# A nanobody interface on a DUF4160 protein

The target is a DUF4160 domain-containing protein from Burkholderiaceae, and the sequence used here may be just one domain of it.

Target sequence: MPTIIDRNGYRVLVRTADPRPAHVHVRGAGYEVVFLLNCPQGPLALREFKGNIPAARIRRLANEIETELAVMCAAWRKYHGRYY

The binder is a nanobody (VHH) of 122 residues.

Starting design: EVQLVESGGGLVQPGGSLRLSCAASGFTISSYFMSWVRQAPGKGLEWIGEINMKGQPNYNPSLKSLVTISRDNSKNTLYLQMNSLRAEDTATYYCTAWNLKRIRDDDGYDYWGQGTTVTVSS

The predicted pose of the binder on its target:
């Protein structure tokens, strides 16, 4: 399970066995969030979450990941070939 | 089109309780984070708390013991129960909705109500 980003407090992962459409898993303390990437242009959308993560935390994660969207989409394509 | 309409405000004595309602129309609250925000006269906005799509609330720590947020998706309605009211709880209370389908660039809420006024006074 390749880690794309390892930050203080969370990791962003692409799962090689997951189906399309392109998405990432974000794992932090007590939560996991799945964002649809909407490659290649975005914007990110929330697909699902686990844990009682506050809305403000989700917004912050999404904004941070959006600045790296090209990296996320390239990583998805490396392992899956297609976004959709 | 889309509306959030708060009700239940009014005059209440210190120490009293009050339940506010927020009726939504034009969309279904079941897929939204719903929240309550208040503004005291001459002050900035104060976040009271929120409730996610799974019914799990998060509260402003300074208000946690005094408020309870709940939702009834079958009635498309959000509630705020306030207890042990004090003069400093005098404010206009707004209900808000945020759908996480548009996360990027937006620090605000998708929808705001017009507000309902609560006055805590003898």
């Amino acid at each position: 399970m390749p880690t794309i980003i390892d930050r203080n407090g969370y990791r962003v992962l692409v799962r090689t066995a997951d189906p399309r459409p392109a998405h990432v898993h974000v794992r932090g303390a007590g939560y996991e969030v799945v964002f649809l990437l909407n490659c290649p242009q975005g914007p990110l959308a929330l697909r699902e979450f686990k844990g009682n993560i506050p809305a403000a935390r989700i917004r912050r994660l999404a904004n941070e990941i959006e600045t790296e969207l090209a990296v996320m989409c390239a990583a998805w394509r490396k392992y899956h070939g297609r976004y959709y | 089109e889309v509306q959030l309409v708060e009700s239940g405000g009014g005059l209440v004595q210190p120490g009293g309780s009050l339940r506010l309602s927020c009726a939504a129309s034009g969309f279904t609250i079941s897929s939204y984070f719903m929240s309550w925000v208040r503004q005291a006269p001459g002050k900035g906005l104060e976040w009271i708390g929120e409730i996610n799509m799974k019914g799990q609330p998060n509260y402003n720590p300074s208000l946690k013991s005094l408020v309870t947020i709940s939702r009834d998706n079958s009635k498309n309605t959000l509630y705020l129960q306030m207890n042990s009211l004090r003069a400093e709880d005098t404010a206009t209370y707004y209900c808000t909705a945020w759908n996480l389908k548009r996360i990027r660039d937006d620090d605000g809420y998708d929808y705001w109500g017009q507000g309902t006024t609560v006055t805590v006074s003898s």

The site on the target includes the strand residues F35, A45, L46 and F49, a loop from G51 to P54, and a helical surface bearing A55, I58, R59 and A62. Residues are numbered sequentially along each chain, not by an antibody scheme, and both chains have an N52. None of these binders has been made or assayed, so every structure and outcome is a computed prediction.

## CDR3 beside target P43 and E66

The first variant carries R104N. In the starting design, the binder's R104, in CDR3, lies against target P43 and E66 and forms a salt bridge with that glutamate. R104N yields a binder that is predicted to grip the target far less firmly than the starting design. The variant cannot be placed on the target with confidence, so its contacts are unknown. Asparagine lacks arginine's length and charge, which could matter for these contacts or for the shape of CDR3 itself. R104 stays.

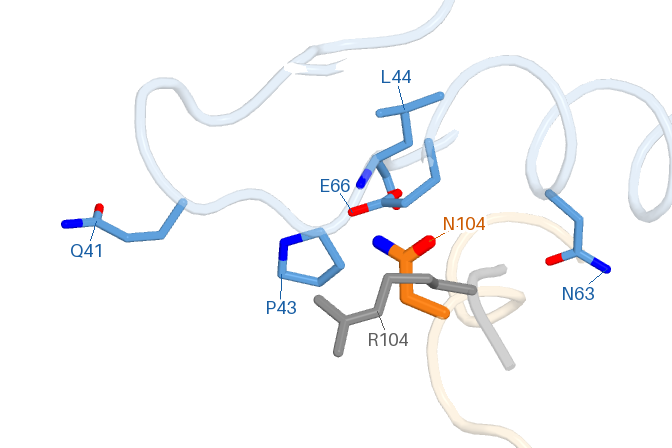
R104N is overlaid on the earlier design's pose, with the old side chain in gray, the new one in orange, and target residues including P43, N63 and E66 in blue. Dashes in these pictures mark polar contacts in a single prediction; only those that persist from model to model count as bonds in the text.

## CDR1 and CDR2 around the target's loop

The binder's P57, in CDR2, makes a hydrogen bond through its backbone to target N52. Introduced into the starting design, P57T produces a predicted gain in binding. T57 makes the same backbone bond, so the contacts do not explain the difference. One possibility is that removing the proline ring lets CDR2 settle into a more comfortable shape. This variant becomes the best design so far, and T57 is carried forward.

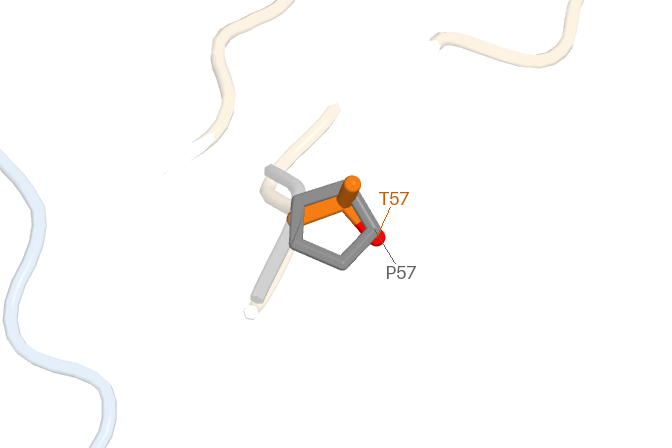
P57T is shown in close-up, with no target residue near enough to be drawn.

Also in CDR2, the binder's N52 rests against target F49 and hydrogen-bonds to target N52. N52L in the binder is expected to lower affinity sharply relative to the best design so far, and is set aside. No reliable bound structure emerges. Leucine is close to asparagine in size, but its side chain cannot form hydrogen bonds, which suggests that a hydrophobic group beside the target's aromatic ring is a poor substitute for the amide.

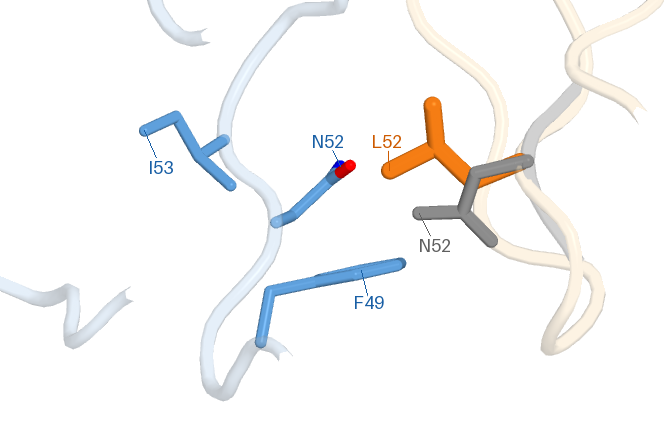
The binder's N52L is overlaid on the earlier pose, beside target F49, N52 and I53.

F33G changes a CDR1 residue whose ring touches target F49, A55 and I58, spanning strand and helix. The resulting binder is modelled to hold the target much less firmly than the best design so far, so F33 is kept. Where the variant would sit is uncertain. Glycine has no side chain, and probably leaves this hydrophobic patch without the broad cover that the ring provides.

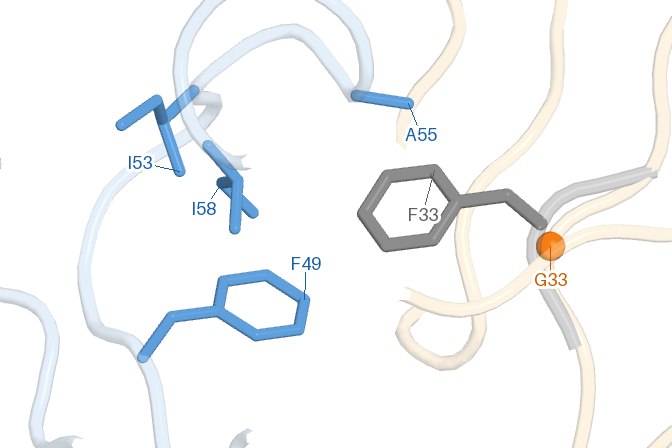
F33G is superimposed on the earlier pose, with target F49, I53, A55 and I58.

The binder's E50, in CDR2, forms a hydrogen bond with the backbone of target A55, where the loop gives way to the helix. Introduced into the best design so far, E50Y produces a large computed loss in binding and is dropped. The modelled complex is too uncertain to show new contacts. A carboxylate generally suits the exposed backbone NH groups at the start of a helix, and a bulky, neutral tyrosine probably cannot take over that role.

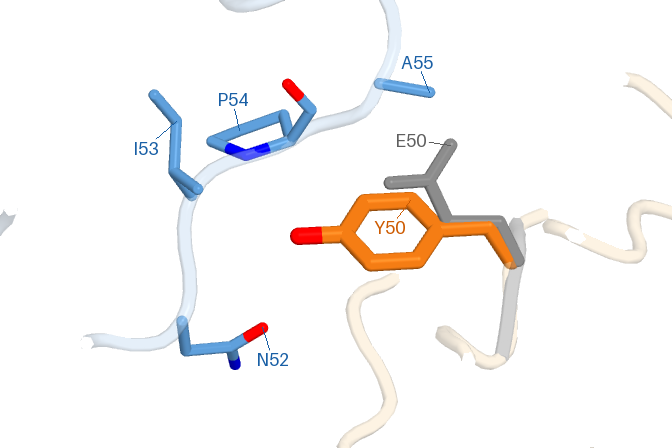
E50Y is laid onto the earlier pose, next to target N52, I53, P54 and A55.

The binder's N58 is another CDR2 residue that hydrogen-bonds to target N52. N58Y is expected to leave affinity far below that of the best design so far, and is not kept. There is no dependable pose to inspect. Tyrosine can form hydrogen bonds, but its hydroxyl sits at the far end of a rigid ring, so it likely misses the spot that the amide reaches.

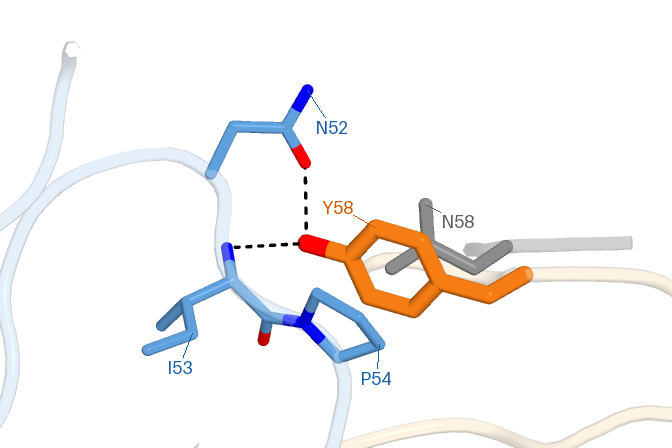
N58Y is shown with target N52, I53 and P54.

N52I returns to the binder asparagine that touches target F49 and bonds to target N52. It yields a binder with a far weaker predicted grip than the best design so far, and the asparagine stays. The variant's position on the target is unresolved. Isoleucine branches closer to the backbone than leucine does, yet both fare badly, which points toward their shared lack of a polar group.

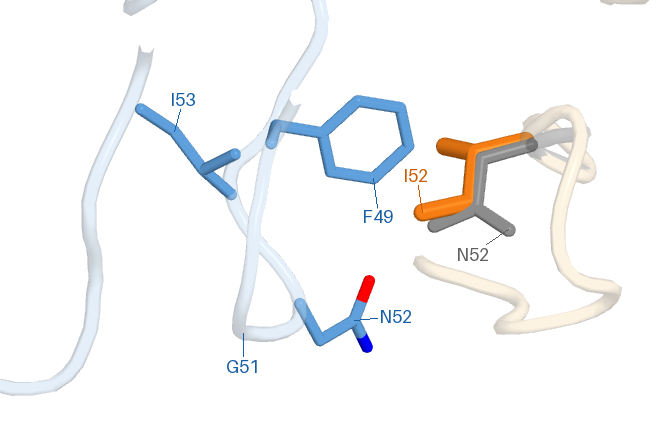
The binder's N52I is overlaid on the earlier pose, near target F49, G51, N52 and I53.

## The target's helix and the adjoining loop

In CDR3, the binder's W98 lies against A55, I58 and R59 of the target helix. Placed in the best design so far, W98P produces a steep loss in predicted binding and is discarded. No trustworthy arrangement of the two chains is found. Besides replacing the side chain, proline removes a backbone NH and restricts backbone angles, so it may distort the base of CDR3.

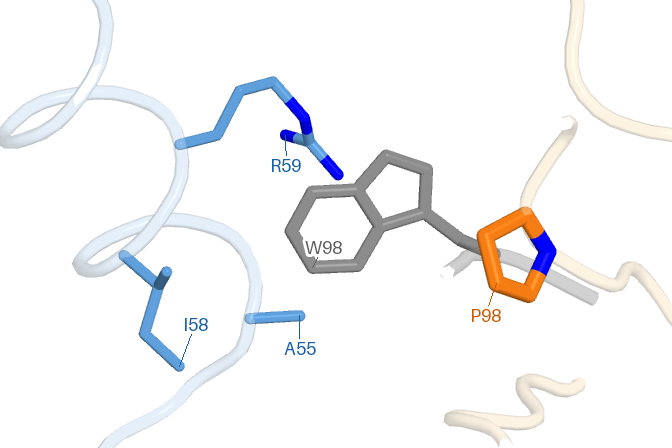
W98P is superimposed on the earlier pose, facing target A55, I58 and R59.

Back beside the loop, N58T replaces the binder's N58, a hydrogen-bond partner of target N52, with another small polar residue. The mutation is expected to lower affinity greatly compared with the best design so far, so N58 remains. Its contacts cannot be assigned with confidence. Threonine's polar group lies closer to the backbone than asparagine's, while tyrosine's lies farther out, suggesting that this position depends on the reach and geometry of the amide.

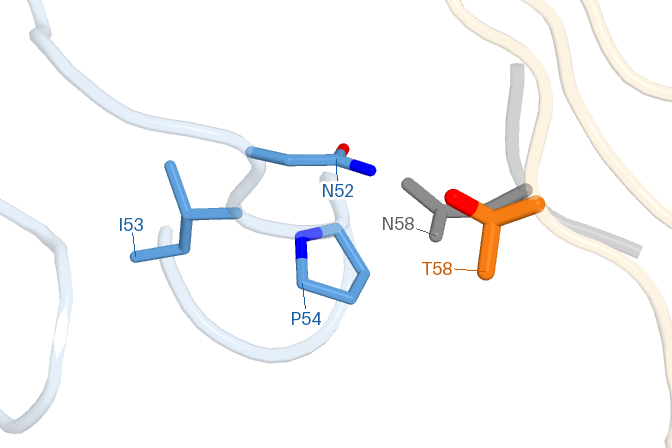
N58T appears alongside target N52, I53 and P54.

W98A puts a methyl side chain where the binder's tryptophan meets target A55, I58 and R59. It yields a binder that is predicted to grip the target far more firmly than the best design so far. A98 only grazes target R59, but the binder's L100 and I103 both gain contact with that arginine. A plausible reading is that the bulky indole keeps the rest of CDR3 from settling against the helix. Alanine would make room without the backbone constraints of proline, so a residue that touches the target is not necessarily the best one for its place. The best design so far now carries both P57T and W98A.

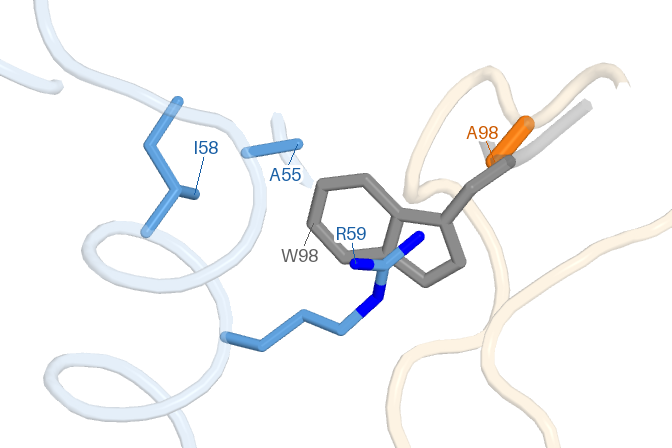
W98A is shown with target A55, I58 and R59.

## Along the target's strands

R104G revisits the binder's R104, which has no consistent contact with the target now that A98 is in place. Introduced into the best design so far, it produces a large loss in modelled binding and is rejected. The variant has no well-defined bound position, and lost contacts do not explain the result. Since asparagine also fares badly here, the arginine may support the conformation of CDR3 or contribute through its charge, even without a steady salt bridge.

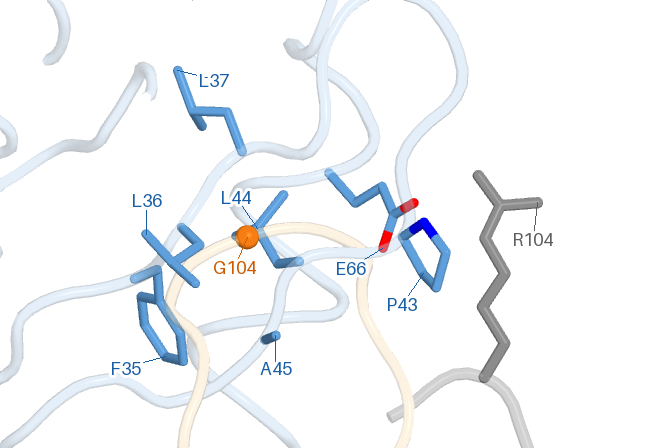
R104G is laid onto the earlier pose, among target residues including F35, P43, L44, A45 and E66.

The binder's N52 still touches target F49 and bonds to target N52 in the best design so far. N52P is expected to reduce affinity severely, and is not carried forward. The prediction gives no reliable view of the new interface. Proline offers no side-chain hydrogen bond, the likely shortcoming of leucine and isoleucine too, and it may also bend CDR2.

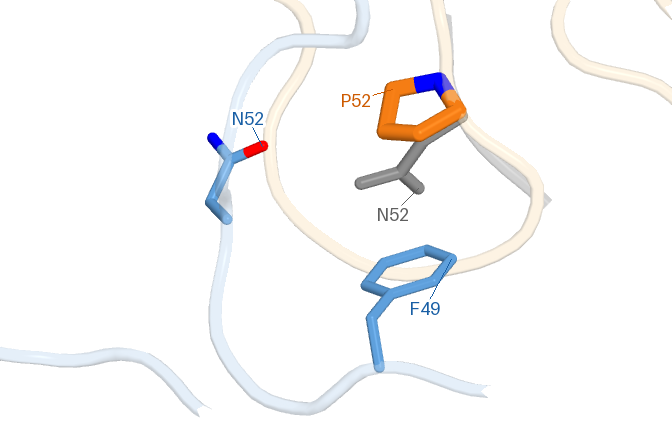
The binder's N52P is overlaid on the earlier pose, with target F49 and N52.

N52D exchanges the same binder amide, next to target F49 and N52, for a carboxylate of almost identical shape. This binder is computed to hold the target much less firmly than the best design so far, which stays unchanged. Its placement is again uncertain. Aspartate's side chain accepts hydrogen bonds but normally cannot donate them, and it brings a negative charge close to an aromatic ring. Taken together, the four replacements suggest a need for a compact, neutral side chain that can donate a hydrogen bond.

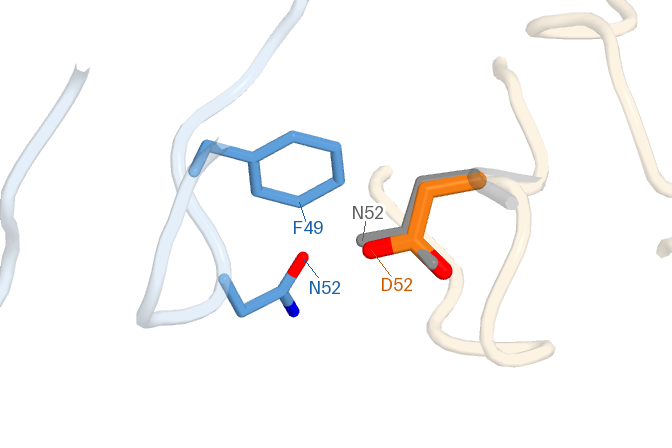
The binder's N52D is superimposed on the earlier pose, beside target F49 and N52.

In the best design so far, the binder's K101, in CDR3, hydrogen-bonds to the backbone of target L46. Introducing K101E produces a major predicted loss in binding, so the lysine is retained. The model settles on no convincing complex. Lysine presumably donates its bond to a backbone carbonyl, which glutamate cannot do, and the reversed charge might also be repelled by the nearby target E48.

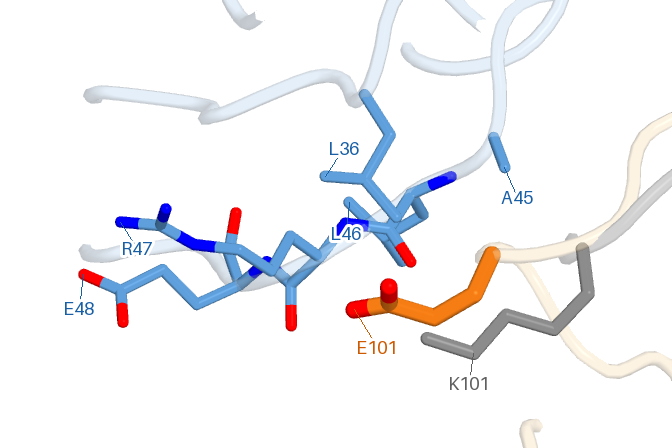
K101E is laid onto the earlier pose, near target L36, A45, L46, R47 and E48.

## The hydrophobic patch between strand and helix

F33V puts a smaller, branched hydrophobic residue in place of the binder ring that contacts target F49, A55 and I58. It is expected to lower affinity substantially relative to the best design so far, and F33 stays. The variant's contacts cannot be read reliably. With glycine faring poorly as well, the position seems to need the size and flat surface of the ring in addition to its hydrophobicity.

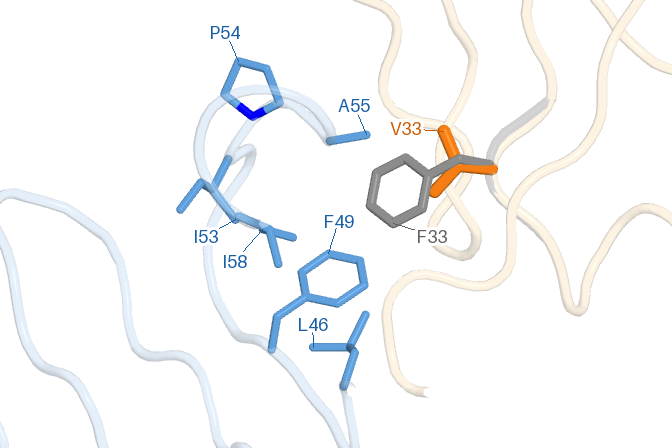
F33V is overlaid on the earlier pose, with target residues including L46, F49, A55 and I58.

The binder's L100, in CDR3, forms a backbone-to-backbone hydrogen bond with target L46 and nestles against target L46, A55, I58 and R59. L100V yields a binder that is predicted to grip far less firmly than the best design so far, and is not adopted. V100 still touches target L46 and A55, but the backbone bond and the contacts with target I58 and R59 are gone. Valine is probably too short to span strand and helix fully, and its branching near the main chain may disturb the backbone pairing.

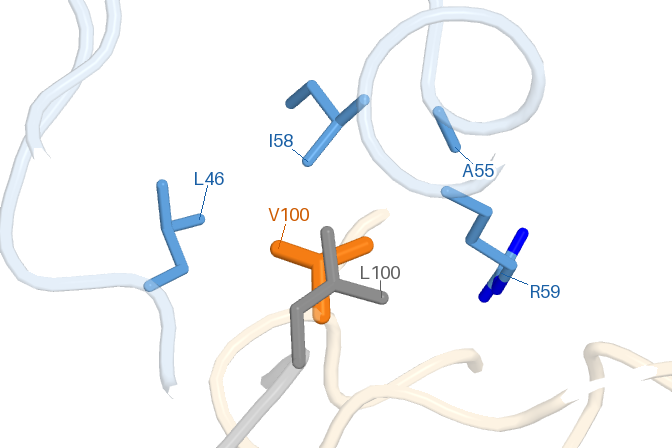
L100V is shown with target L46, A55, I58 and R59.

## The whole interface

The best design overall carries P57T and W98A. It is predicted to bind far better than the starting design, and its interface is modelled with confidence.

Final design: EVQLVESGGGLVQPGGSLRLSCAASGFTISSYFMSWVRQAPGKGLEWIGEINMKGQTNYNPSLKSLVTISRDNSKNTLYLQMNSLRAEDTATYYCTAANLKRIRDDDGYDYWGQGTTVTVSS

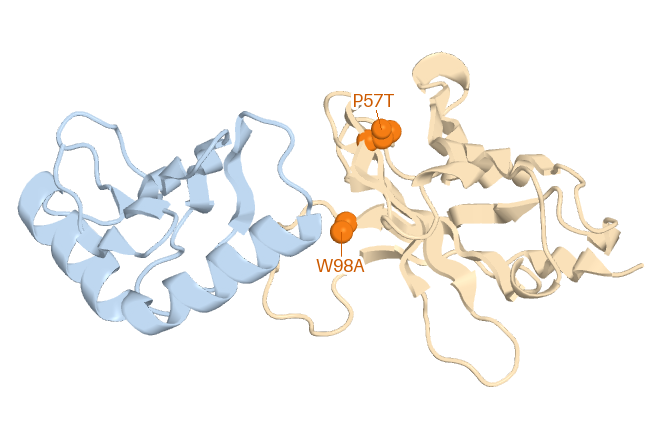
The whole final complex is shown with the target in pale blue, the binder in pale orange, and the side chains changed by P57T and W98A as orange spheres.

The predictions favor a binder that covers the target's hydrophobic patch with side chains of sufficient reach. That means an aromatic F33 against target F49, A55 and I58, and a leucine at binder position 100 that touches the helix while its backbone pairs with target L46. The binder's M53, K54, Q56, I103 and G108 add further contacts, though no variant tests them.

Around the target's loop, the predictions favor closely matched polar groups: asparagines at binder positions 52 and 58 for target N52, and glutamate at 50 for the backbone of target A55. Threonine is preferred to proline at binder position 57. In CDR3, they favor lysine at 101 for the backbone of target L46, arginine at 104 although its role is unclear, and a small alanine at 98, which appears to let its neighbors reach target R59.

The changes to avoid in the binder, on this computed evidence, are shrinking F33, L100 or R104, replacing either interface asparagine even with a similar residue, putting tyrosine at 50, reversing the charge at 101, and placing proline at 98.